# Designing a minibinder for the peroxide stress regulator

The target is the peroxide stress regulator from Campylobacterales.

Target sequence: MTNYTNLLKEYDLKVTPQRVAIVEELYKNGHMNIDDLYKKLLAKFPSISLATIYKNINAMVEKVFLSEVKIPETKSVYELVKAEHAHLACSCCGYIEDIMLDSSDIAEQVSKISSFKVNSTNIVISGICSKCSK

Starting binder sequence: PLAVTFRFRRGKRERRLRVIDDGNPSVELDGVPQPPLSDRNKQVARWLIRKSGGKKEQEPTARQQRAVQQLTRDSILNNQ

Here is the predicted structure of the unmutated complex.
Amino acid sequence: MTNYTNLLKEYDLKVTPQRVAIVEELYKNGHMNIDDLYKKLLAKFPSISLATIYKNINAMVEKVFLSEVKIPETKSVYELVKAEHAHLACSCCGYIEDIMLDSSDIAEQVSKISSFKVNSTNIVISGICSKCSK
Amino acid sequence: PLAVTFRFRRGKRERRLRVIDDGNPSVELDGVPQPPLSDRNKQVARWLIRKSGGKKEQEPTARQQRAVQQLTRDSILNNQ
């Protein structure tokens, strides 16, 4: 049984039916932008506003419960925080795939050519998924 | 077997995630064995142990925090 209520409590997030529904959709679908999430939630909560969804998403990002994945030239998607990974984005169909990619080599290379202190790395790789290629 | 315990805070609570690899990775949350790890989470567990550098207990580094969160989150979601 999936226990979204206890998960929200663990992150010190007030439990509401809308928040449970948001967590459920993100857990099931992996990545969602806010417009697609809004469409899904309207089916359960006909009076929900887009502003309410933004408010809840922002609270969840602030608690480090969700991450925003910024994809160039498209809407950001949101995901449950998980181990460092790269995002492969299909430029043909928009499919997003996660891969575990150890970025420590990239951070090490940066430190050899810059005095920059690397705090984090966000990797998005554009390409064409197997369905869109032959 | 290799093992490392991560101490971290969640709200007002301090949590301890013990990550164990005796050939089949597993975790304990606050001393309680958790349900079997998915294949993806076994990879995360092995990565955490490798990056611990042989420490028996530590606070997660910035890079380790997300991995610890993933294992803890999935443990909470899959507990019955």

All structures and binding effects described here are computed predictions, not measurements.

## The binder's helices

The first mutant changes binder Lys51 to Arg and Arg73 to Lys; relative to the starting design, predicted binding deteriorates. Lys51 forms a salt bridge with target Asp102, while Arg73 lies against target Leu7 and Leu80 and hydrogen-bonds to the Val81 backbone. Both replacements preserve charge, yet the mutant cannot be placed reliably on the target. The starting design remains the running best, the parent of each mutant until one improves on it.

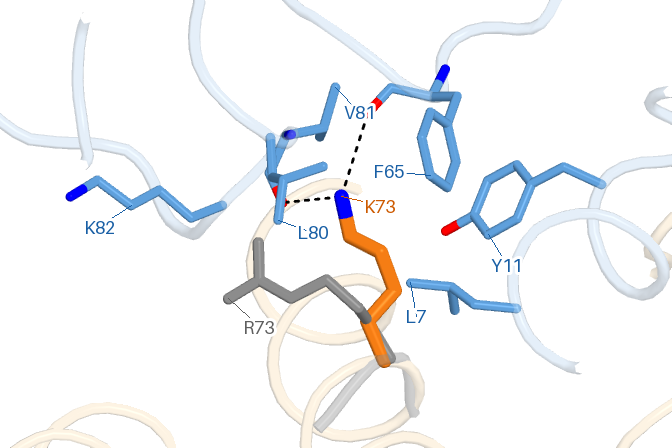
Binder Arg73 to Lys near target Leu7, Leu80 and Val81, with the old side chain gray, the new one orange and target residues blue. The close-ups each come from a single predicted structure, whose polar contacts are dashed; the description keeps to bonds found in a majority of the models.

Gln70 to Glu with Ile76 to Asp: a worse binder, by prediction. Gln70 touches target Lys82 and hydrogen-bonds to the Ala83 backbone, and Ile76 meets target Asn6, Leu7 and Glu10. No dependable complex emerges, but a carboxylate at 76 would plausibly suit neither the hydrophobic leucine nor the acidic glutamate.

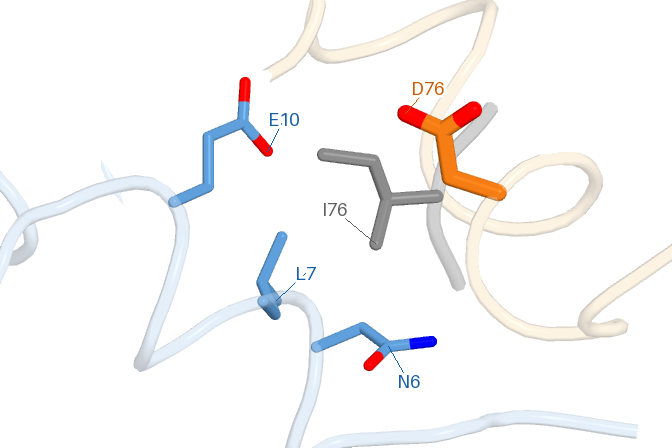
Binder Ile76 to Asp beside target Asn6, Leu7 and Glu10.

Arg40 to Lys with Arg66 to Trp reads as a probable loss in predicted affinity. Arg40 sits near the like charge of target Lys82, which lysine would not relieve. Arg66 rests against target Val81 and Ala83, where a rigid indole may fit poorly, although the mutant's position is uncertain.

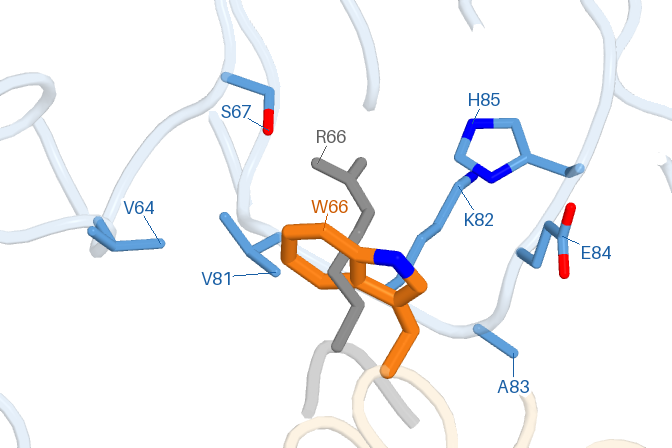
Binder Arg66 to Trp near target Val81, Lys82 and Ala83.

After Gln70 to Tyr and Arg73 to Trp, modelled binding moves downward. Both original residues hydrogen-bond to the target backbone, at Ala83 and Val81 respectively. Large rings could disrupt this close approach, but there is no trustworthy complex to confirm it.

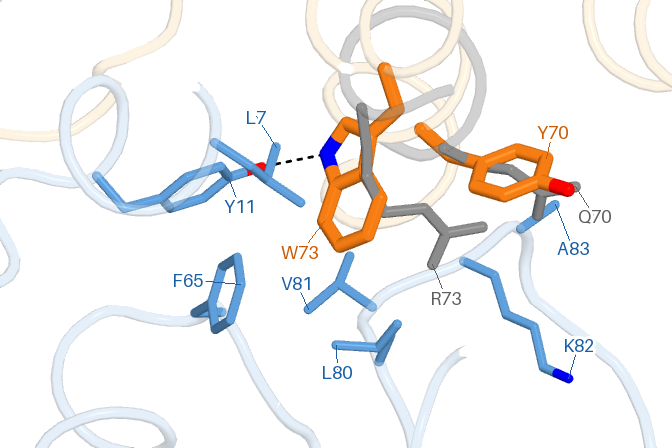
Binder Gln70 to Tyr and Arg73 to Trp near target Leu7, Val81 and Ala83.

Calculations indicate that Arg66 to Tyr with Ala67 to Val disfavors complex formation. Both original side chains contact target Ala83, so the added bulk may crowd that loop. The new contacts cannot be assigned with confidence.

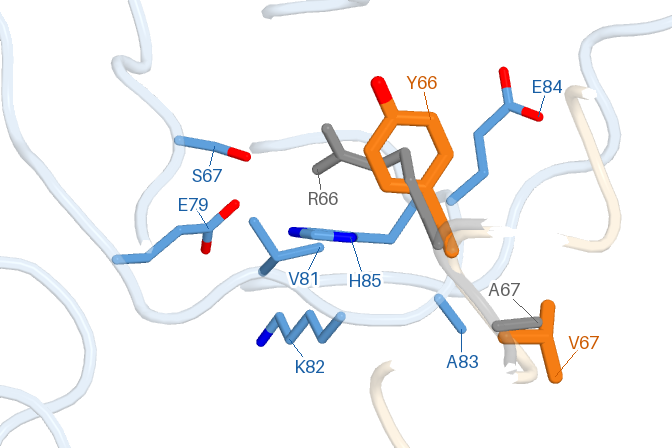
Binder Arg66 to Tyr and Ala67 to Val near target Val81, Ala83 and Glu84.

The next mutant changes Arg66 to Met and Arg73 to Gly; predicted binding deteriorates, with no settled binding mode. Methionine might preserve the nonpolar contact with target Val81, but glycine offers no side chain to target Leu7 and Leu80 and tends to destabilize helices.

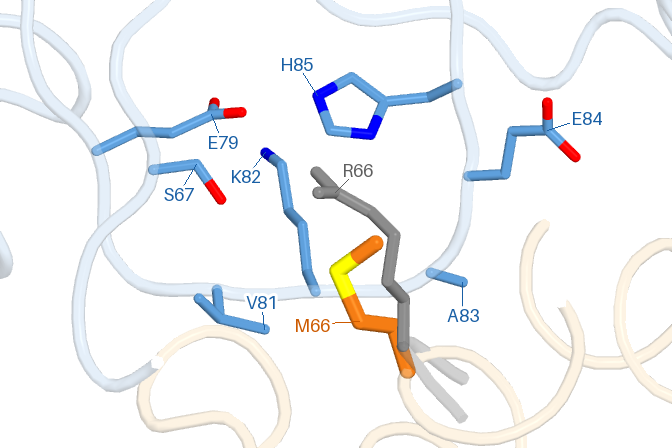
Binder Arg66 to Met near target Glu79, Val81 and Ala83.

## The rim of the interface

Arg40 to Thr with Asn78 to Tyr: essentially no change in predicted binding. Thr40 removes the positive charge near target Lys82 but finds no lasting partner. Tyr78 hydrogen-bonds to target Tyr27, which Asn78 only grazes. These apparently useful changes bring no clear benefit, and neither is kept.

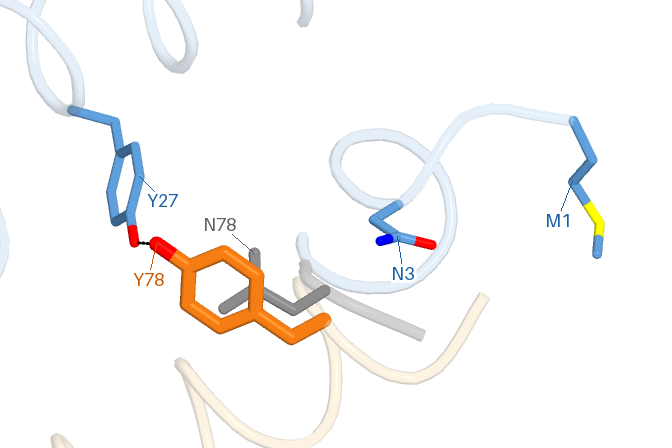
Binder Asn78 to Tyr near target Met1, Asn3 and Tyr27.

Arg15 to Pro with Arg40 to Met probably makes no real difference to computed affinity. Pro15 gives up a salt bridge to target Glu10, and binder Ile76 loses touch with target Asn6 and Glu10. Met40 brushes target Asp98 and removes the like charge near Lys82. Loss and relief may cancel, and the running best stands.

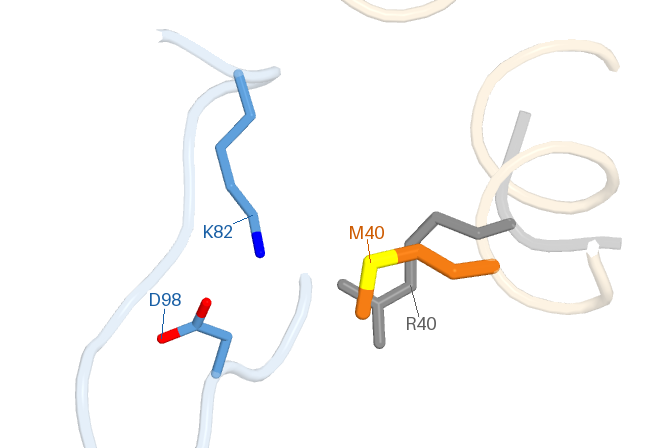
Binder Arg40 to Met near target Lys82 and Asp98.

## The target's first helix and its neighbors

After Arg13 to Tyr and Arg73 to Ile, modelled binding moves upward. Arg13 has no consistent partner, whereas Tyr13 lies against target Glu10. Ile73 gives up target Leu80 and the hydrogen bond to Val81, but keeps Leu7 and reaches Phe65, a hydrophobic setting that should suit it. Binder Arg10 and Gly11 also gain hydrogen bonds to target Tyr11 and Glu10 respectively, and binder Gln80 meets target Asn3. Neither replacement can be credited alone, and both are carried forward.

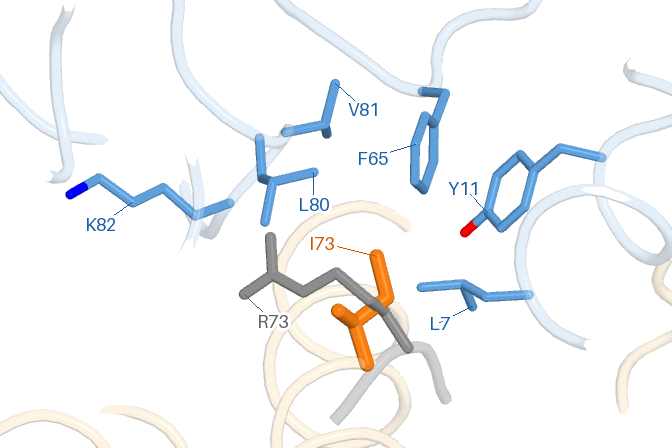
Binder Arg73 to Ile among target Leu7, Phe65 and Leu80.

Calculations indicate that Arg10 to Ala with Gln69 to Val disfavors complex formation. Both original residues hydrogen-bond to target Tyr11, and Gln69 also bonds to the target's Val64 backbone. Neither new side chain can do so, but without a reliable structure the cause remains open.

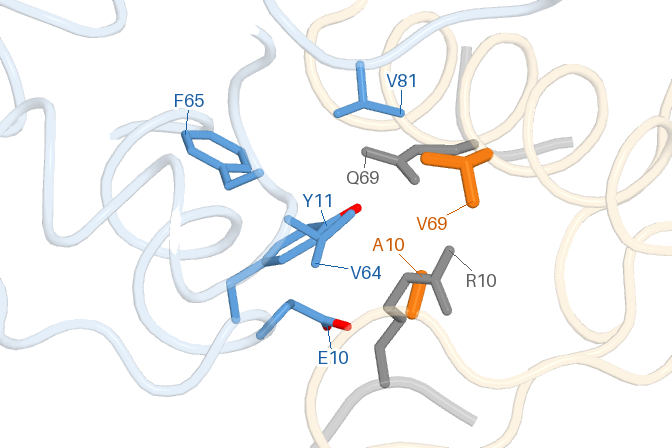
Binder Arg10 to Ala and Gln69 to Val near target Glu10, Tyr11 and Val64.

Another mutant pairs Arg10 to Ala with Ile76 to Leu; relative to the running best, predicted binding deteriorates. Ala10 still touches target Glu10 but loses Tyr11. Leu76 retains a backbone hydrogen bond to target Asn3 but loses Leu7, and binder Ile73 parts from target Phe65. Looser hydrophobic packing may explain the decline.

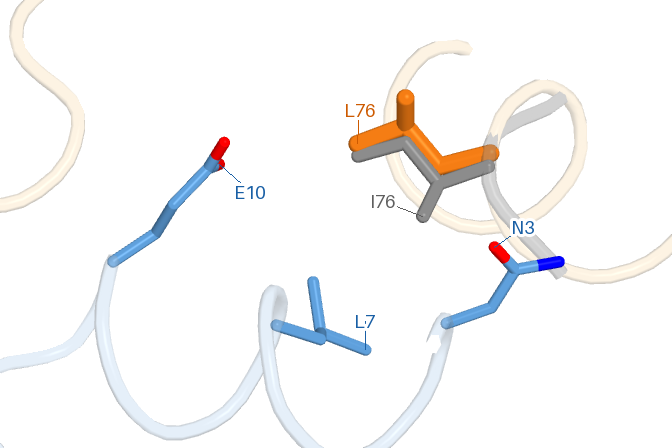
Binder Ile76 to Leu near target Asn3, Leu7 and Glu10.

## The target's Lys82 loop and Phe65 patch

Arg15 to Lys with Arg40 to Glu: a better binder, by prediction. Lys15 preserves the salt bridge to target Glu10, while Glu40 turns the like-charge pairing with target Lys82 into a salt bridge. Binder Asp74 takes over from Asn78 in hydrogen-bonding to target Tyr27, though some packing against target Ala83 and Asn3 is lost. Charge reversal is a plausible cause, since mutants with Lys, Thr or Met at 40 show no gain, but it is never tested alone. Both replacements are kept.

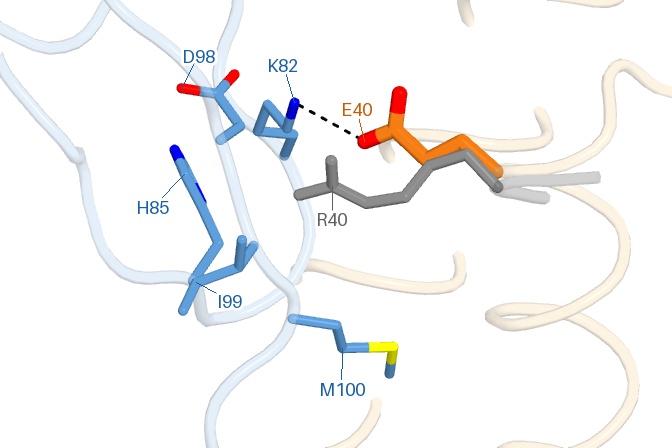
Binder Arg40 to Glu near target Lys82, Asp98 and Met100.

Arg10 to Ala with Ile73 to Met reads as a probable loss in predicted affinity. Met73 adds target Tyr11 and Leu80 to the Leu7 and Phe65 contacts of isoleucine. However, target Tyr11 loses its hydrogen bonds from binder positions 10 and 69, and target Tyr27 loses its bond from binder Asp74. Broader contact at one position evidently need not improve the whole interface.

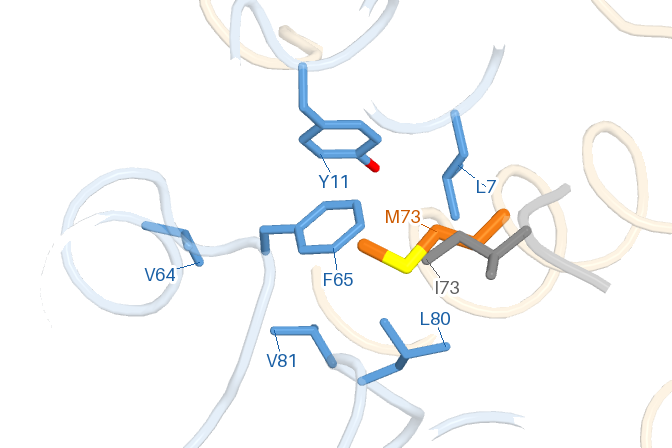
Binder Ile73 to Met among target Leu7, Tyr11, Phe65 and Leu80.

After Gln70 to Glu and Ile76 to Asn, modelled binding moves sharply downward, and no credible complex forms. Ile76 here contacts target Asn3 and Leu7, and Gln70 holds the target loop at Lys82 and Ala83. A polar group beside Leu7 may be costly, but Glu70 accompanies both Asp76 and Asn76, so their effects cannot be separated.

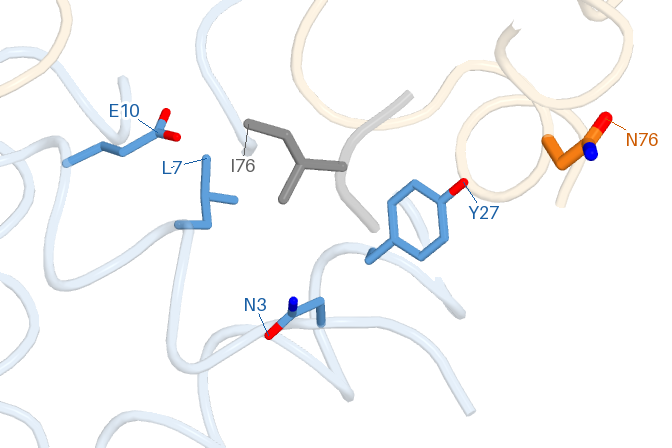
Binder Ile76 to Asn, overlaid on the earlier design's pose, near target Asn3, Leu7 and Glu10.

Calculations indicate that Arg10 to Ala with Gln70 to His favors complex formation. His70 keeps the contact with target Lys82 and the hydrogen bond to the Ala83 backbone, and now also packs against Ala83. Ala10 retains only a nonpolar contact with target Tyr11, while binder Lys12 and Tyr13 engage target Asp12. Some contacts disappear, including that of binder Trp47 with target Met100. Because the other Ala10 mutants fare worse, histidine may be what helps, although only the pair is tested. Both replacements enter the running best.

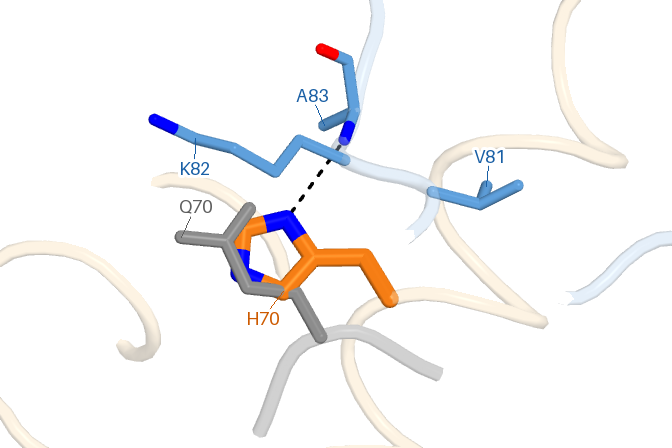
Binder Gln70 to His beside target Val81, Lys82 and Ala83.

## Along the binder's second helix

The next mutant changes Ile76 to Val and Asn79 to Thr; predicted binding deteriorates. Ile76 in the running best spans target Asn6, Leu7 and Glu10, whereas the shorter valine meets Asn3 and Leu7. Position 79 only skims target Asn3 in either form. Binder Tyr13 also loses target Asp12, and although other contacts appear, reduced reach along the target helix may outweigh them.

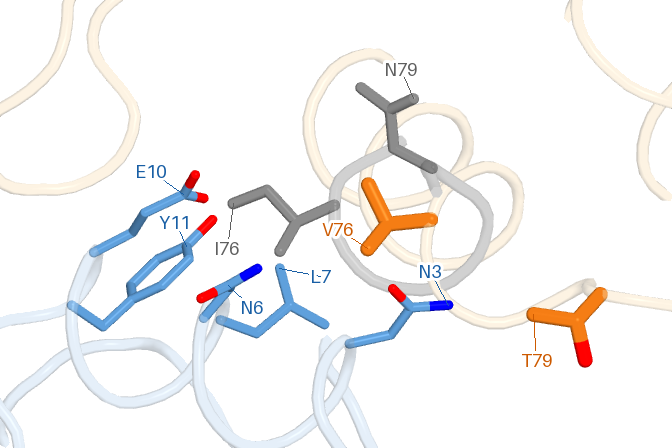
Binder Ile76 to Val and Asn79 to Thr near target Asn3, Asn6, Leu7 and Glu10.

Arg63 to Leu with Arg66 to Leu: a worse binder in the calculations. Arg63 forms salt bridges with target Glu84 and Asp102 and a hydrogen bond to Ser104. Arg66 pairs with target Glu79 and bonds to the Lys82 backbone. The leucines merely rest against target Ser104 and Val81, suggesting that this acidic region prefers long, positive side chains.

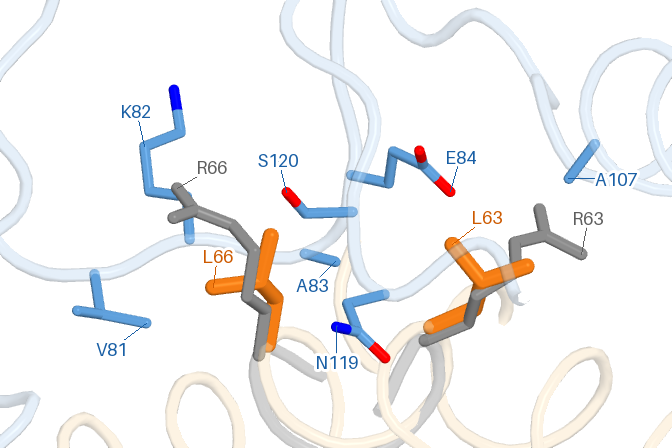
Binder Arg63 to Leu and Arg66 to Leu near target Val81, Lys82 and Glu84.

Gln69 to Val with Ile76 to Leu reads as a probable gain in predicted affinity. Val69 keeps its contact with target Val81 but releases Tyr11, as does binder Ile73. Leu76 now covers target Tyr11 along with Leu7 and Glu10, and its backbone hydrogen-bonds to Asn6. Both replacements are kept. Each appears earlier in an unfavorable mutant, so their value seems to depend on the surrounding sequence.

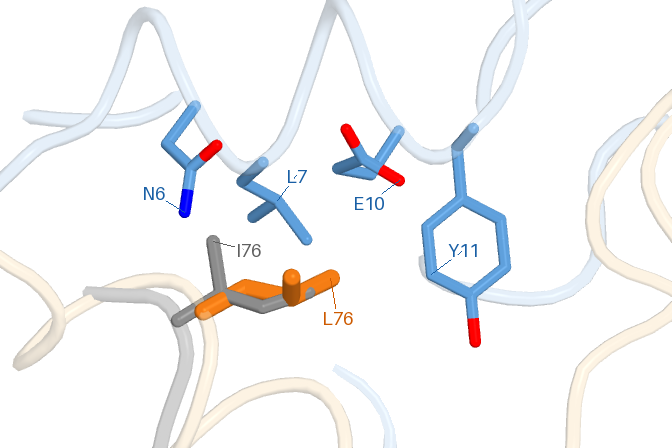
Binder Ile76 to Leu beside target Asn6, Leu7, Glu10 and Tyr11.

After Val69 to Asn and His70 to Tyr, modelled binding moves steeply downward. Asparagine would put a polar group against target Val81, and tyrosine may be too long to reproduce histidine's hydrogen bond to the target's Ala83 backbone. Both explanations are tentative because the mutant has no well-defined placement.

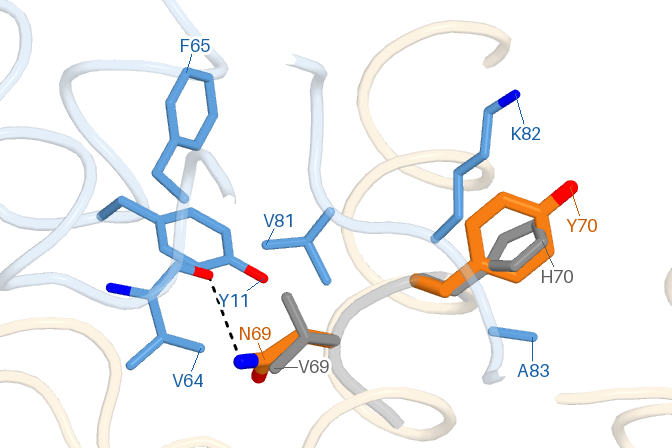
Binder Val69 to Asn and His70 to Tyr near target Val81, Lys82 and Ala83.

## The whole interface

The best design overall carries Arg10 to Ala, Arg13 to Tyr, Arg15 to Lys, Arg40 to Glu, Gln69 to Val, Gln70 to His, Arg73 to Ile and Ile76 to Leu. It is predicted to bind far better than the starting design, with a confidently modelled interface.

Final binder sequence: PLAVTFRFRAGKYEKRLRVIDDGNPSVELDGVPQPPLSDENKQVARWLIRKSGGKKEQEPTARQQRAVVHLTIDSLLNNQ

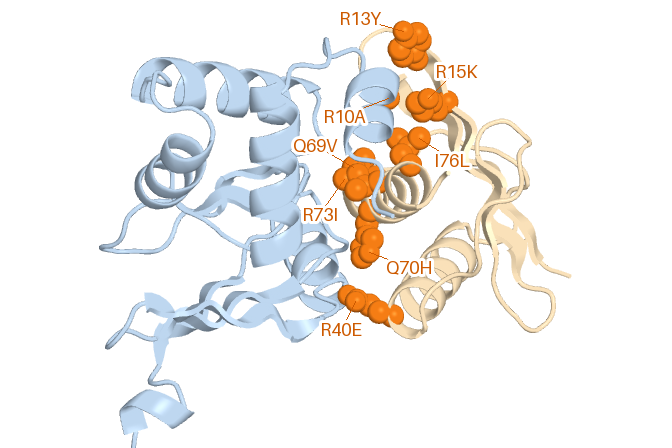
The final complex, with the target pale blue, the binder pale orange and side chains that differ from the start as orange spheres.

The predictions favor an aliphatic face on the binder's second helix: Val69 against target Val81, Ile73 against target Leu7, Phe65 and Val81, and Leu76 and Leu77 around target Leu7. Beside this face, binder position 70 suits a compact hydrogen-bonding residue such as histidine, directed at the target's Ala83 backbone. Binder positions 63 and 66 suit arginines that reach target Glu79, Glu84 and Asp102.

At the edges, the favored binder sets Tyr13 and Lys15 against target Glu10 and tolerates alanine at 10 in a suitable background. It carries glutamate at 40, although in the final model this residue contacts target Met100 and its salt bridge to Lys82 is absent.

The predictions discourage polar or shorter side chains at binder position 76, glutamate or tyrosine at 70, and loss of the arginines at 63 and 66. Mutants with asparagine at 69, or with glycine, lysine, tryptophan or methionine at 73, also fare worse. Since all replacements come in pairs, each preference is an inference from the combinations tried.